Minibinder variants against a quercetin dioxygenase-like cupin family protein from Actinomycetes

Target sequence: MDIELVTAADGELIDNGLLQIRIIEDGSNTGHRLGITEVRLGPAAAGPPQHLHRSHEETFYVVSGRVRFTSGQRHADLTAGGLVTAPIGVPHTFANPDTERGAVLLVTYTPDRYIGYFRDMARLDCGVDGLHESAYLELMSRYDTEPFPPR

Starting binder sequence: MSRLENYKFTPEQLAELREAVVADLRQQGMSPSNIEAIERMPEEELDRYLKRNRFQLPFYLVLIRMR

This is the structural model for those sequences.
Amino acid sequence: MDIELVTAADGELIDNGLLQIRIIEDGSNTGHRLGITEVRLGPAAAGPPQHLHRSHEETFYVVSGRVRFTSGQRHADLTAGGLVTAPIGVPHTFANPDTERGAVLLVTYTPDRYIGYFRDMARLDCGVDGLHESAYLELMSRYDTEPFPPR
Amino acid sequence: MSRLENYKFTPEQLAELREAVVADLRQQGMSPSNIEAIERMPEEELDRYLKRNRFQLPFYLVLIRMR
Repeated sequence: MDIELVTAADGELIDNGLLQIRIIEDGSNTGHRLGITEVRLGPAAAGPPQHLHRSHEETFYVVSGRVRFTSGQRHADLTAGGLVTAPIGVPHTFANPDTERGAVLLVTYTPDRYIGYFRDMARLDCGVDGLHESAYLELMSRYDTEPFPPR
Repeated sequence: MSRLENYKFTPEQLAELREAVVADLRQQGMSPSNIEAIERMPEEELDRYLKRNRFQLPFYLVLIRMR
């Protein structure tokens, strides 16, 4: 078999409330050079606070709806067909400013390693003996990911 | 495996997390009604909201510690 097929009904779903992630290509079919997710944003859904990655770049292609991208103090709303590139070291985040309609992004990761963050986060829980903040900090550090606080 | 649902945020933690979420939504230019929804959210509902939105939670926790 020379090609790999993933239909709309396939993929690894990670339900995260208003920000739902479907892993379409985890890099296993690309020699770990490329990972791909579909991200569905519910109405008014926000991604994480601004952050940056030190070990991979991302692209965000707007499949449908309207998505607000933020980098530093700059904002831009894009609709279907639009693309944002977040190079290594460049702060970014995204949100759905529409209070009534959802939005869909196709997100690429070069290389694929960051796909592991979604899987590890889905498995990471606070125990009954307390909130394990150091585990969350370690997870972000493991994937070379840093917050970019507002000024 | 422990689940985040078994952890209960303290009122102090929830106050800090609420402020972090609100500040983030303002920075992103979200609508006043979206921001007000978080500002008015009862503690138990906010606790559930944070736990349901697990991808974002670590970022808020780190930001709180950087203050």

All structures and binding effects described here are computed predictions, and none has been measured.

Variant 1. With two binder loop edits, serine 2 to phenylalanine and serine 31 to tyrosine, the design ranks level with the baseline, initially the starting binder. Both serines only graze the target, whereas Phe2 lies against target Val128 and Tyr31 against target Pro97. Binder Tyr7 and Met30 lose some packing, which may offset these gains. Neither edit is kept.

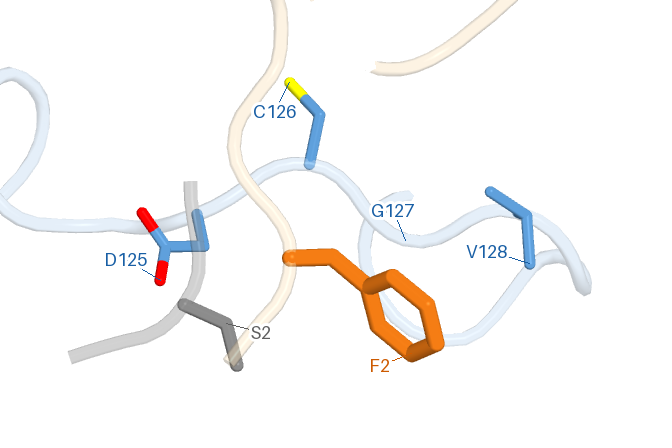
Serine 2 to phenylalanine near target Asp125 to Val128, with the old side chain gray, the new one orange and target residues blue. Each close-up shows one of several predicted models, with close polar atoms joined by dashes; the text counts only contacts that most of the models share.

Variant 2. Changing serine 2 to asparagine and leucine 4 to phenylalanine leaves the ranking essentially unchanged. Asn2 finds no lasting partner. In the same N-terminal loop, Phe4 retains the leucine's contact with target Cys126 and also reaches Leu131 and Tyr136. The extra hydrophobic contact brings no evident benefit, and the baseline stands.

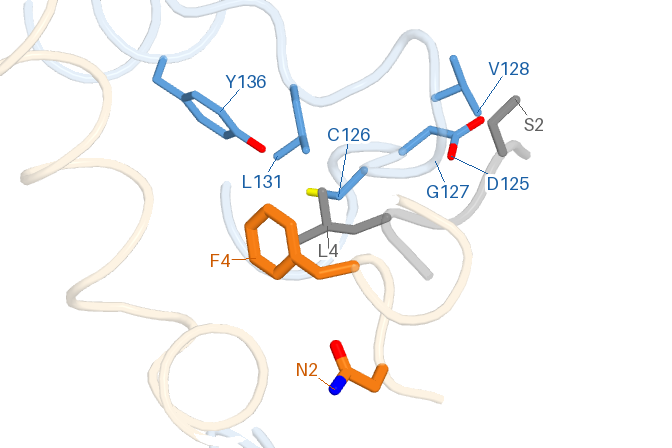
Leucine 4 to phenylalanine and serine 2 to asparagine, with target Cys126, Leu131 and Tyr136.

Variant 3. Leucine 61 to isoleucine, in helix 4, ranks higher. Both isomers pack against target Leu131, Glu133 and Tyr136, so the contacts do not explain the gain, although the β-branched side chain may fit this surface more closely. Ile61 enters the baseline.

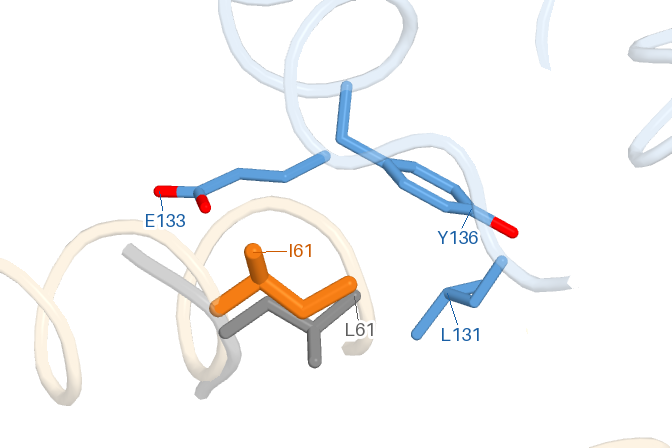
Leucine 61 to isoleucine, with target Leu131, Glu133 and Tyr136.

Variant 4. Asparagine 53 to leucine, arginine 54 to glutamine and valine 62 to isoleucine together rank about even with the baseline. Loop residue 53 loses its hydrogen bond to the backbone of target Leu18. In helix 4, residue 54 trades a bond with target Asn16 for one with the Met121 backbone, while Ile62 adds target Met140 to its contacts with Leu137 and Pro147. Gains and losses may cancel, and the edits are dropped.

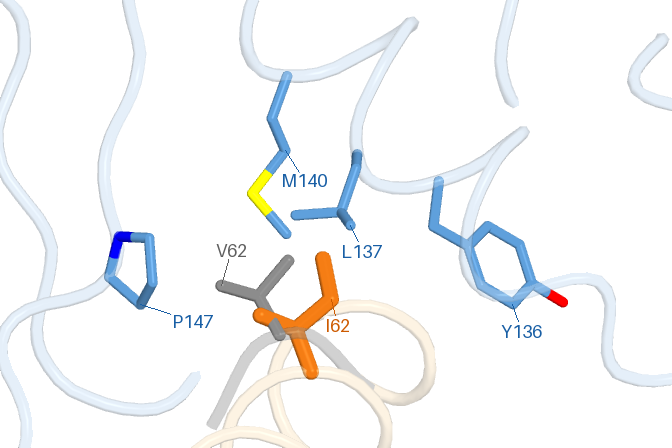
Valine 62 to isoleucine, with target Leu137, Met140 and Pro147.

Variant 5. A design combining methionine 30 to lysine, glutamine 56 to leucine and arginine 65 to asparagine ranks far lower. Loop residue 30 gives up most of its packing on target Ala44, Ala95 and Pro97, a nonpolar patch ill suited to a charge. In helix 4, Leu56 cannot reproduce the glutamine's hydrogen bonds to target Asn16 and the Ala46 backbone, and Asn65 lacks the salt bridge to target Glu133. Any of these losses could contribute.

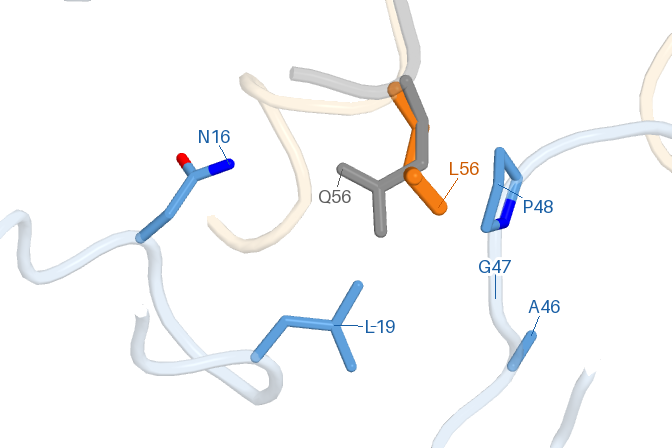
Glutamine 56 to leucine, with target Asn16, Ala46, Gly47 and Pro48.

Variant 6. Tyrosine 7 to glutamate and phenylalanine 9 to lysine, both in the N-terminal loop, lower the ranking. The aromatic residues both pack on target Leu131, and Tyr7 also bonds to its backbone. Glu7 only brushes this region and Lys9 has no stable contact, suggesting that the target leucine favors nonpolar cover from these positions.

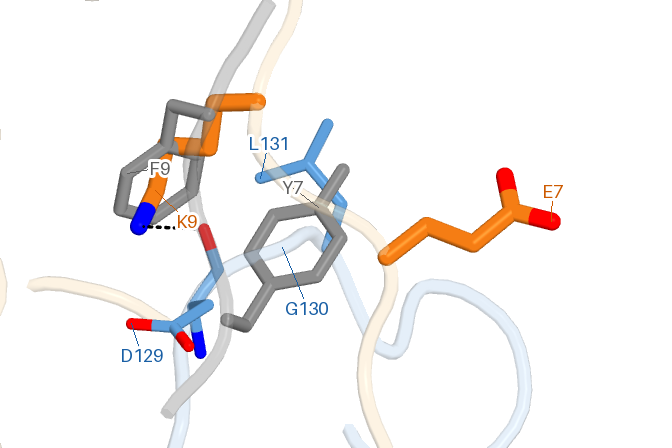
Tyrosine 7 to glutamate and phenylalanine 9 to lysine near target Asp129, Gly130 and Leu131, with the old binder superposed on the new pose.

Variant 7. When arginine 3 becomes phenylalanine and leucine 25 becomes valine, the design ranks lower. Loop residue 3 leaves target Asp125 for Cys126, Gly127 and Gly130. Residue 25, in helix 1, stays in marginal contact with target Ala46. Removing a positive charge beside the aspartate may be costly, as may a valine within a helix.

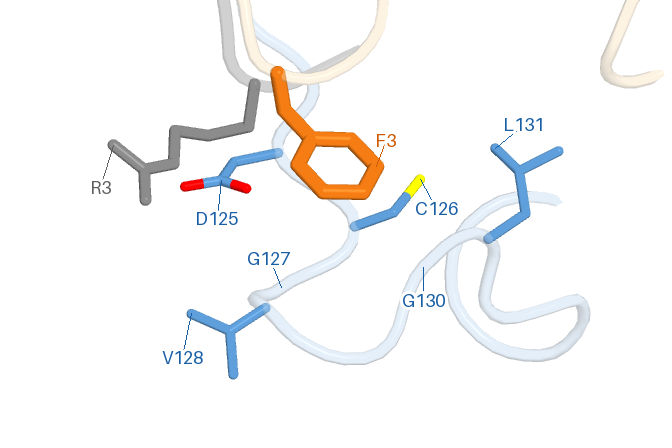
Arginine 3 to phenylalanine, with target Asp125, Cys126, Gly127 and Gly130.

Variant 8. Serine 2 to tryptophan, aspartate 24 to isoleucine and phenylalanine 59 to methionine rank much lower in combination. Trp2 gains packing on target Cys126 and Gly127, and Ile24 in helix 1 remains against target Pro49. In helix 4, Phe59 sits among target Pro48, Pro49, His51, Tyr117, Met140 and Thr145, of which methionine keeps only Pro49, His51 and Met140. Poorer filling of this pocket is a likely cause, though the edit is not isolated.

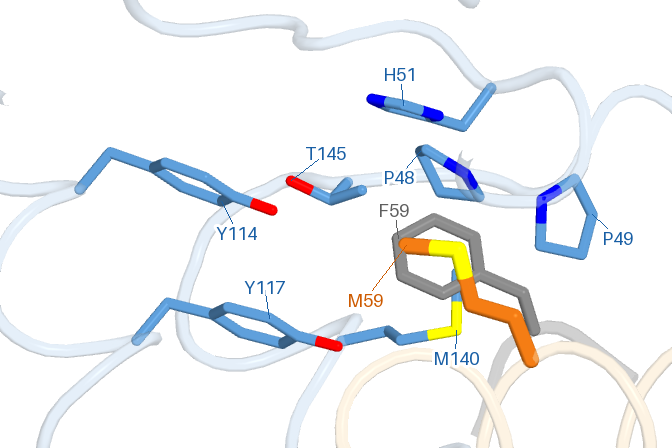
Phenylalanine 59 to methionine, with target Pro48, Pro49, His51, Tyr117, Met140 and Thr145.

Variant 9. The pairing of aspartate 24 to histidine with arginine 52 to lysine ranks higher. Asp24 only packs on target Pro49, whereas His24 packs on both Pro48 and Pro49 and hydrogen bonds to the backbone of target Gly47 and Pro48. A ring that can also donate a hydrogen bond plausibly suits this proline-rich loop. Lys52, in helix 3, preserves a backbone bond with target Gly17 and adds packing there. Both edits are retained.

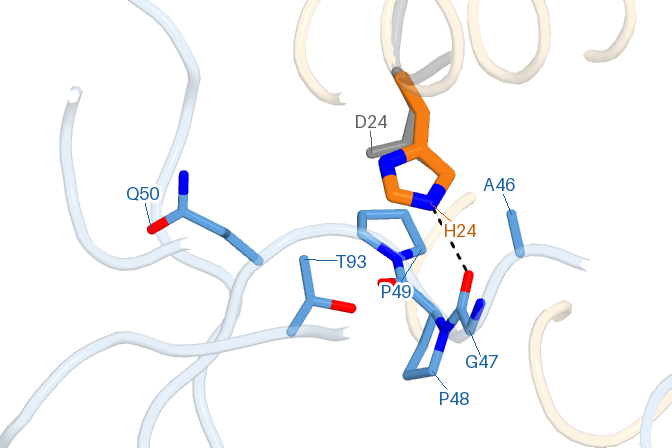
Aspartate 24 to histidine, with target Gly47, Pro48 and Pro49.

Variant 10. Phenylalanine 55 to isoleucine ranks far below the baseline. Near the start of helix 4, Phe55 nestles among target Ile14, Asn16, Ile21, Phe118, Met121 and Ala122. With isoleucine, the binder can no longer be placed reliably on the target. Hydrophobicity alone thus appears insufficient, and this pocket probably needs the ring's size and shape.

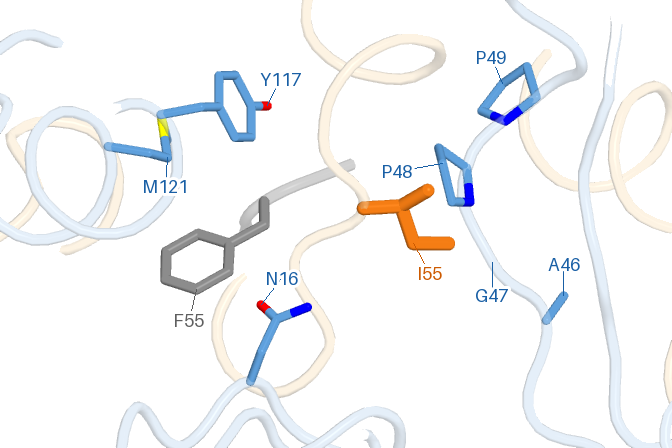
Phenylalanine 55 to isoleucine near target Asn16, Tyr117 and Met121, with the variant superposed on the earlier pose.

Variant 11. With glutamine 13 to tyrosine and arginine 65 to leucine, the design ranks lower. Residue 13 in helix 1, previously unengaged, now hydrogen bonds to target Glu133. Leu65 packs on target Glu133 and Leu137 and makes a backbone bond to Arg151, but forfeits the salt bridge, as Asn65 does in variant 5. That shared loss may matter, although binder His24 also slips off the target prolines.

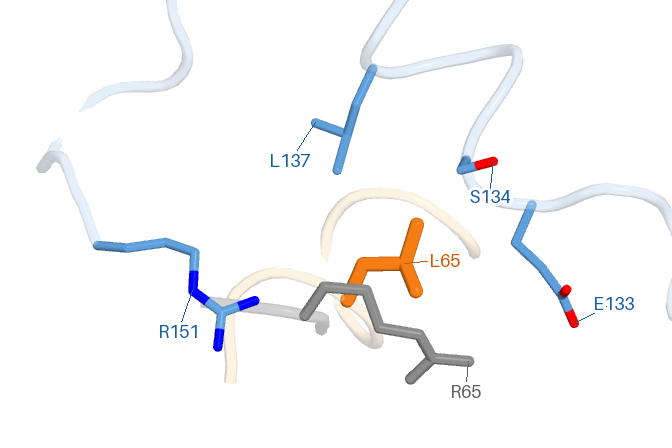
Arginine 65 to leucine, with target Glu133, Leu137 and Arg151.

Variant 12. Arginine 3 to lysine, glutamine 27 to histidine and glutamine 28 to valine jointly rank higher. Lys3 forms a salt bridge with target Asp125, which the arginine only skims in this baseline. In helix 1, His27 loses a backbone bond to target His75 but keeps Pro150, adds packing on Gln50 and Thr70, and bonds to the Gly72 backbone. Val28 exchanges a hydrogen bond to target Thr70 for packing on Ala95, retaining its backbone bond to Arg68. The contributions cannot be separated, and all are carried forward.

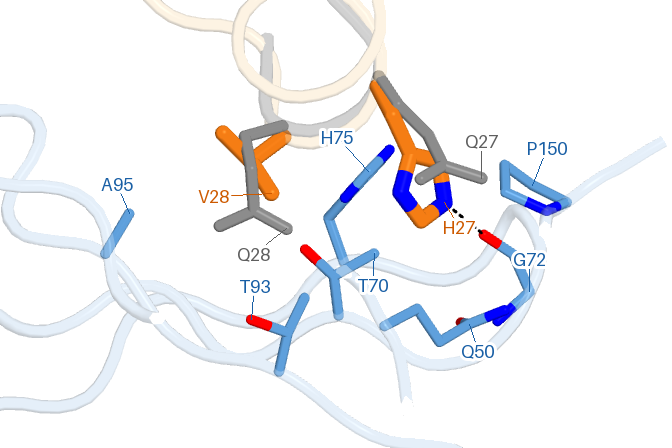
Glutamine 27 to histidine and glutamine 28 to valine, with target Gln50, Thr70, Gly72, Ala95 and Pro150.

Variant 13. Valine 28 to isoleucine, proline 58 to tryptophan and phenylalanine 59 to threonine give a much lower ranking. Ile28 loses target Arg68 and Ala95 and meets Ala46 instead. In helix 4, Trp58 exchanges target Met140 for Leu124 and hydrogen bonds to Tyr136, while Thr59 retains only target Pro48 and Pro49. As in variant 8, the vacated Phe59 pocket is a plausible cause, though the bulky tryptophan may also displace the helix.

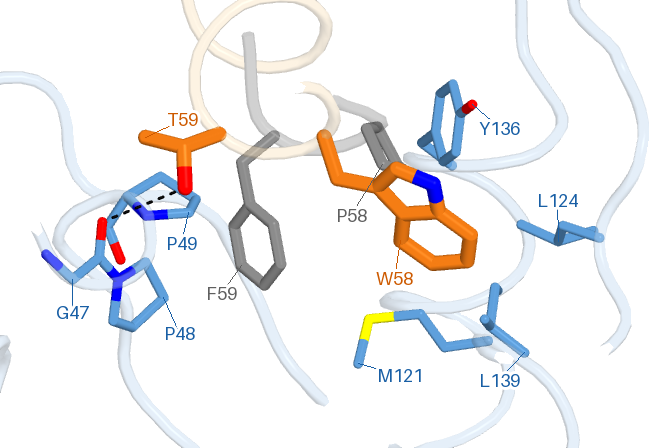
Proline 58 to tryptophan and phenylalanine 59 to threonine near target Pro48, Pro49, Met121 and Tyr136, with the old binder superposed on the new pose.

Variant 14. Leucine 4 to tryptophan ranks far lower. Trp4 extends from target Cys126 to Leu131 and Tyr136, just as Phe4 does without evident penalty in variant 2, so these contacts do not account for the drop. The larger ring may disturb the fit elsewhere, since binder His27 loses target Thr70 and binder Phe55 loses a backbone bond to target Tyr117.

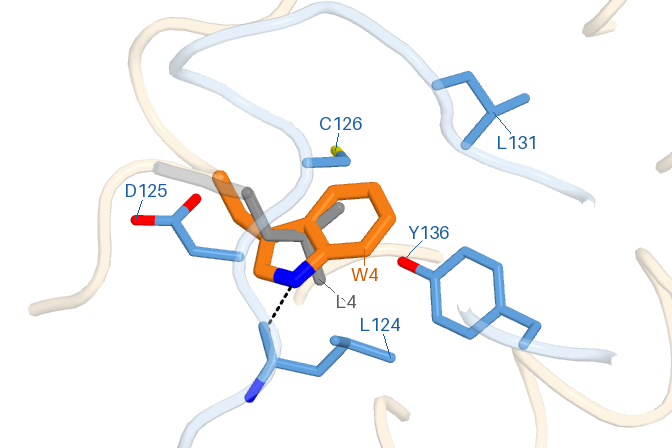
Leucine 4 to tryptophan, with target Cys126, Leu131 and Tyr136.

Variant 15. Glutamine 13 to glutamate with proline 58 to glycine ranks higher. Unlike the glutamine, Glu13 packs on target Gly130 and Leu131 and hydrogen bonds to the Leu131 backbone. Gly58 surrenders most of the proline's packing on target Met121, Tyr136 and Met140, while binder Leu17 and Ile61 gain contact with target Leu131. The new bond may help, or removing proline may let helix 4 settle differently. Both edits join the baseline.

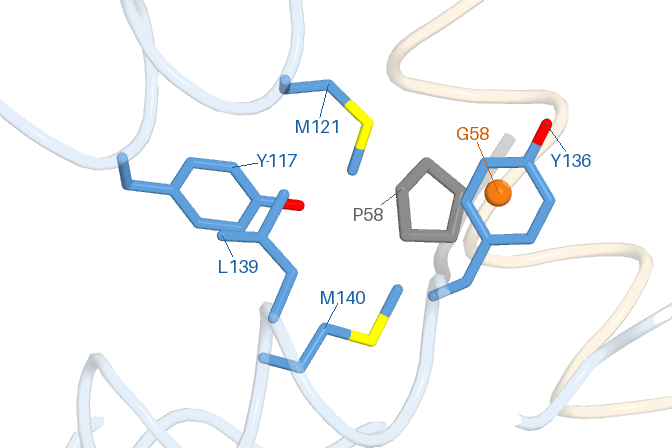
Proline 58 to glycine, with target Met121, Tyr136 and Met140.

Variant 16. After glutamate 16 to aspartate, tyrosine 60 to methionine and valine 62 to lysine, the design ranks much lower. Residue 16 in helix 1 loses a faint contact with target Leu131, and Met60 in helix 4 still packs on target Pro49. Lys62 keeps target Leu137 and Met140 but loses Tyr136 and Pro147. Because variant 4 tolerates isoleucine here, a charge on this hydrophobic patch is a likely liability.

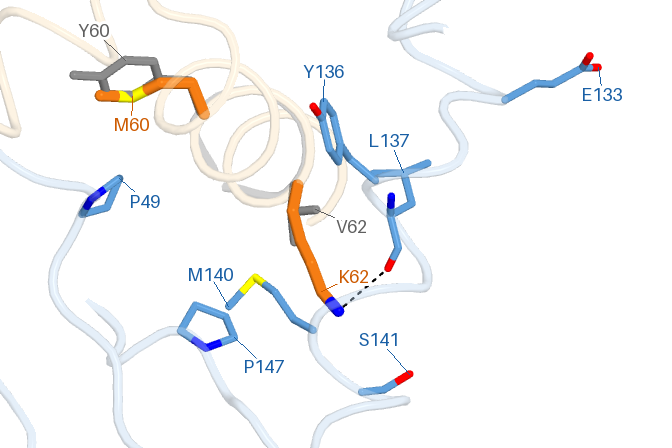
Valine 62 to lysine and tyrosine 60 to methionine, with target Pro49, Tyr136, Leu137, Met140 and Pro147.

The best design overall is variant 15, which incorporates the edits of variants 3, 9 and 12. It ranks far higher than the starting binder, and its interface is predicted with confidence.

Final binder sequence: MSKLENYKFTPEELAELREAVVAHLRHVGMSPSNIEAIERMPEEELDRYLKKNRFQLGFYIVLIRMR

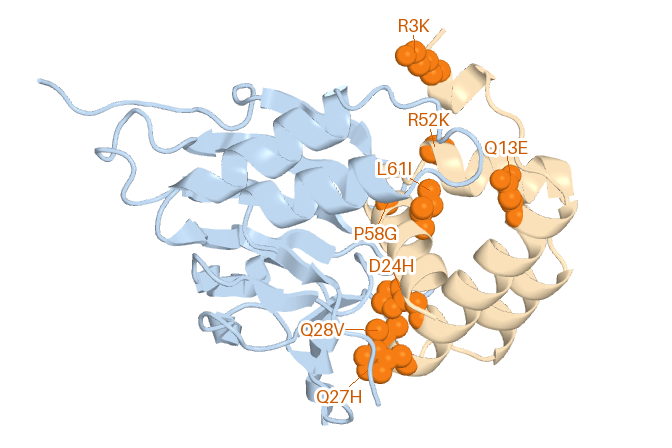
The final complex, with the target pale blue, the binder pale orange and side chains that differ from the start as orange spheres.

The predictions favor a binder anchored by helix 4, with Phe55 in the pocket around target Ile21, Phe118 and Met121, and Phe59 among target Pro48, Pro49, His51 and Met140. Branched nonpolar residues at binder positions 61 and 62 suit target Leu131, Tyr136 and Leu137, and aromatics at 7 and 9 help cover Leu131. The favored polar partners are Gln56 for target Asn16 and Ala46, and positive charges at 3 and 65 for target Asp125 and Glu133. Glu13, His24 and His27 bond to the target backbone, although support for them, as for Val28 and Gly58, comes only from combined edits. The clearest substitutions to avoid are isoleucine at 55 and tryptophan at 4. Less directly, the predictions disfavor losing the ring at 59 or placing charges at 7, 9, 30 or 62.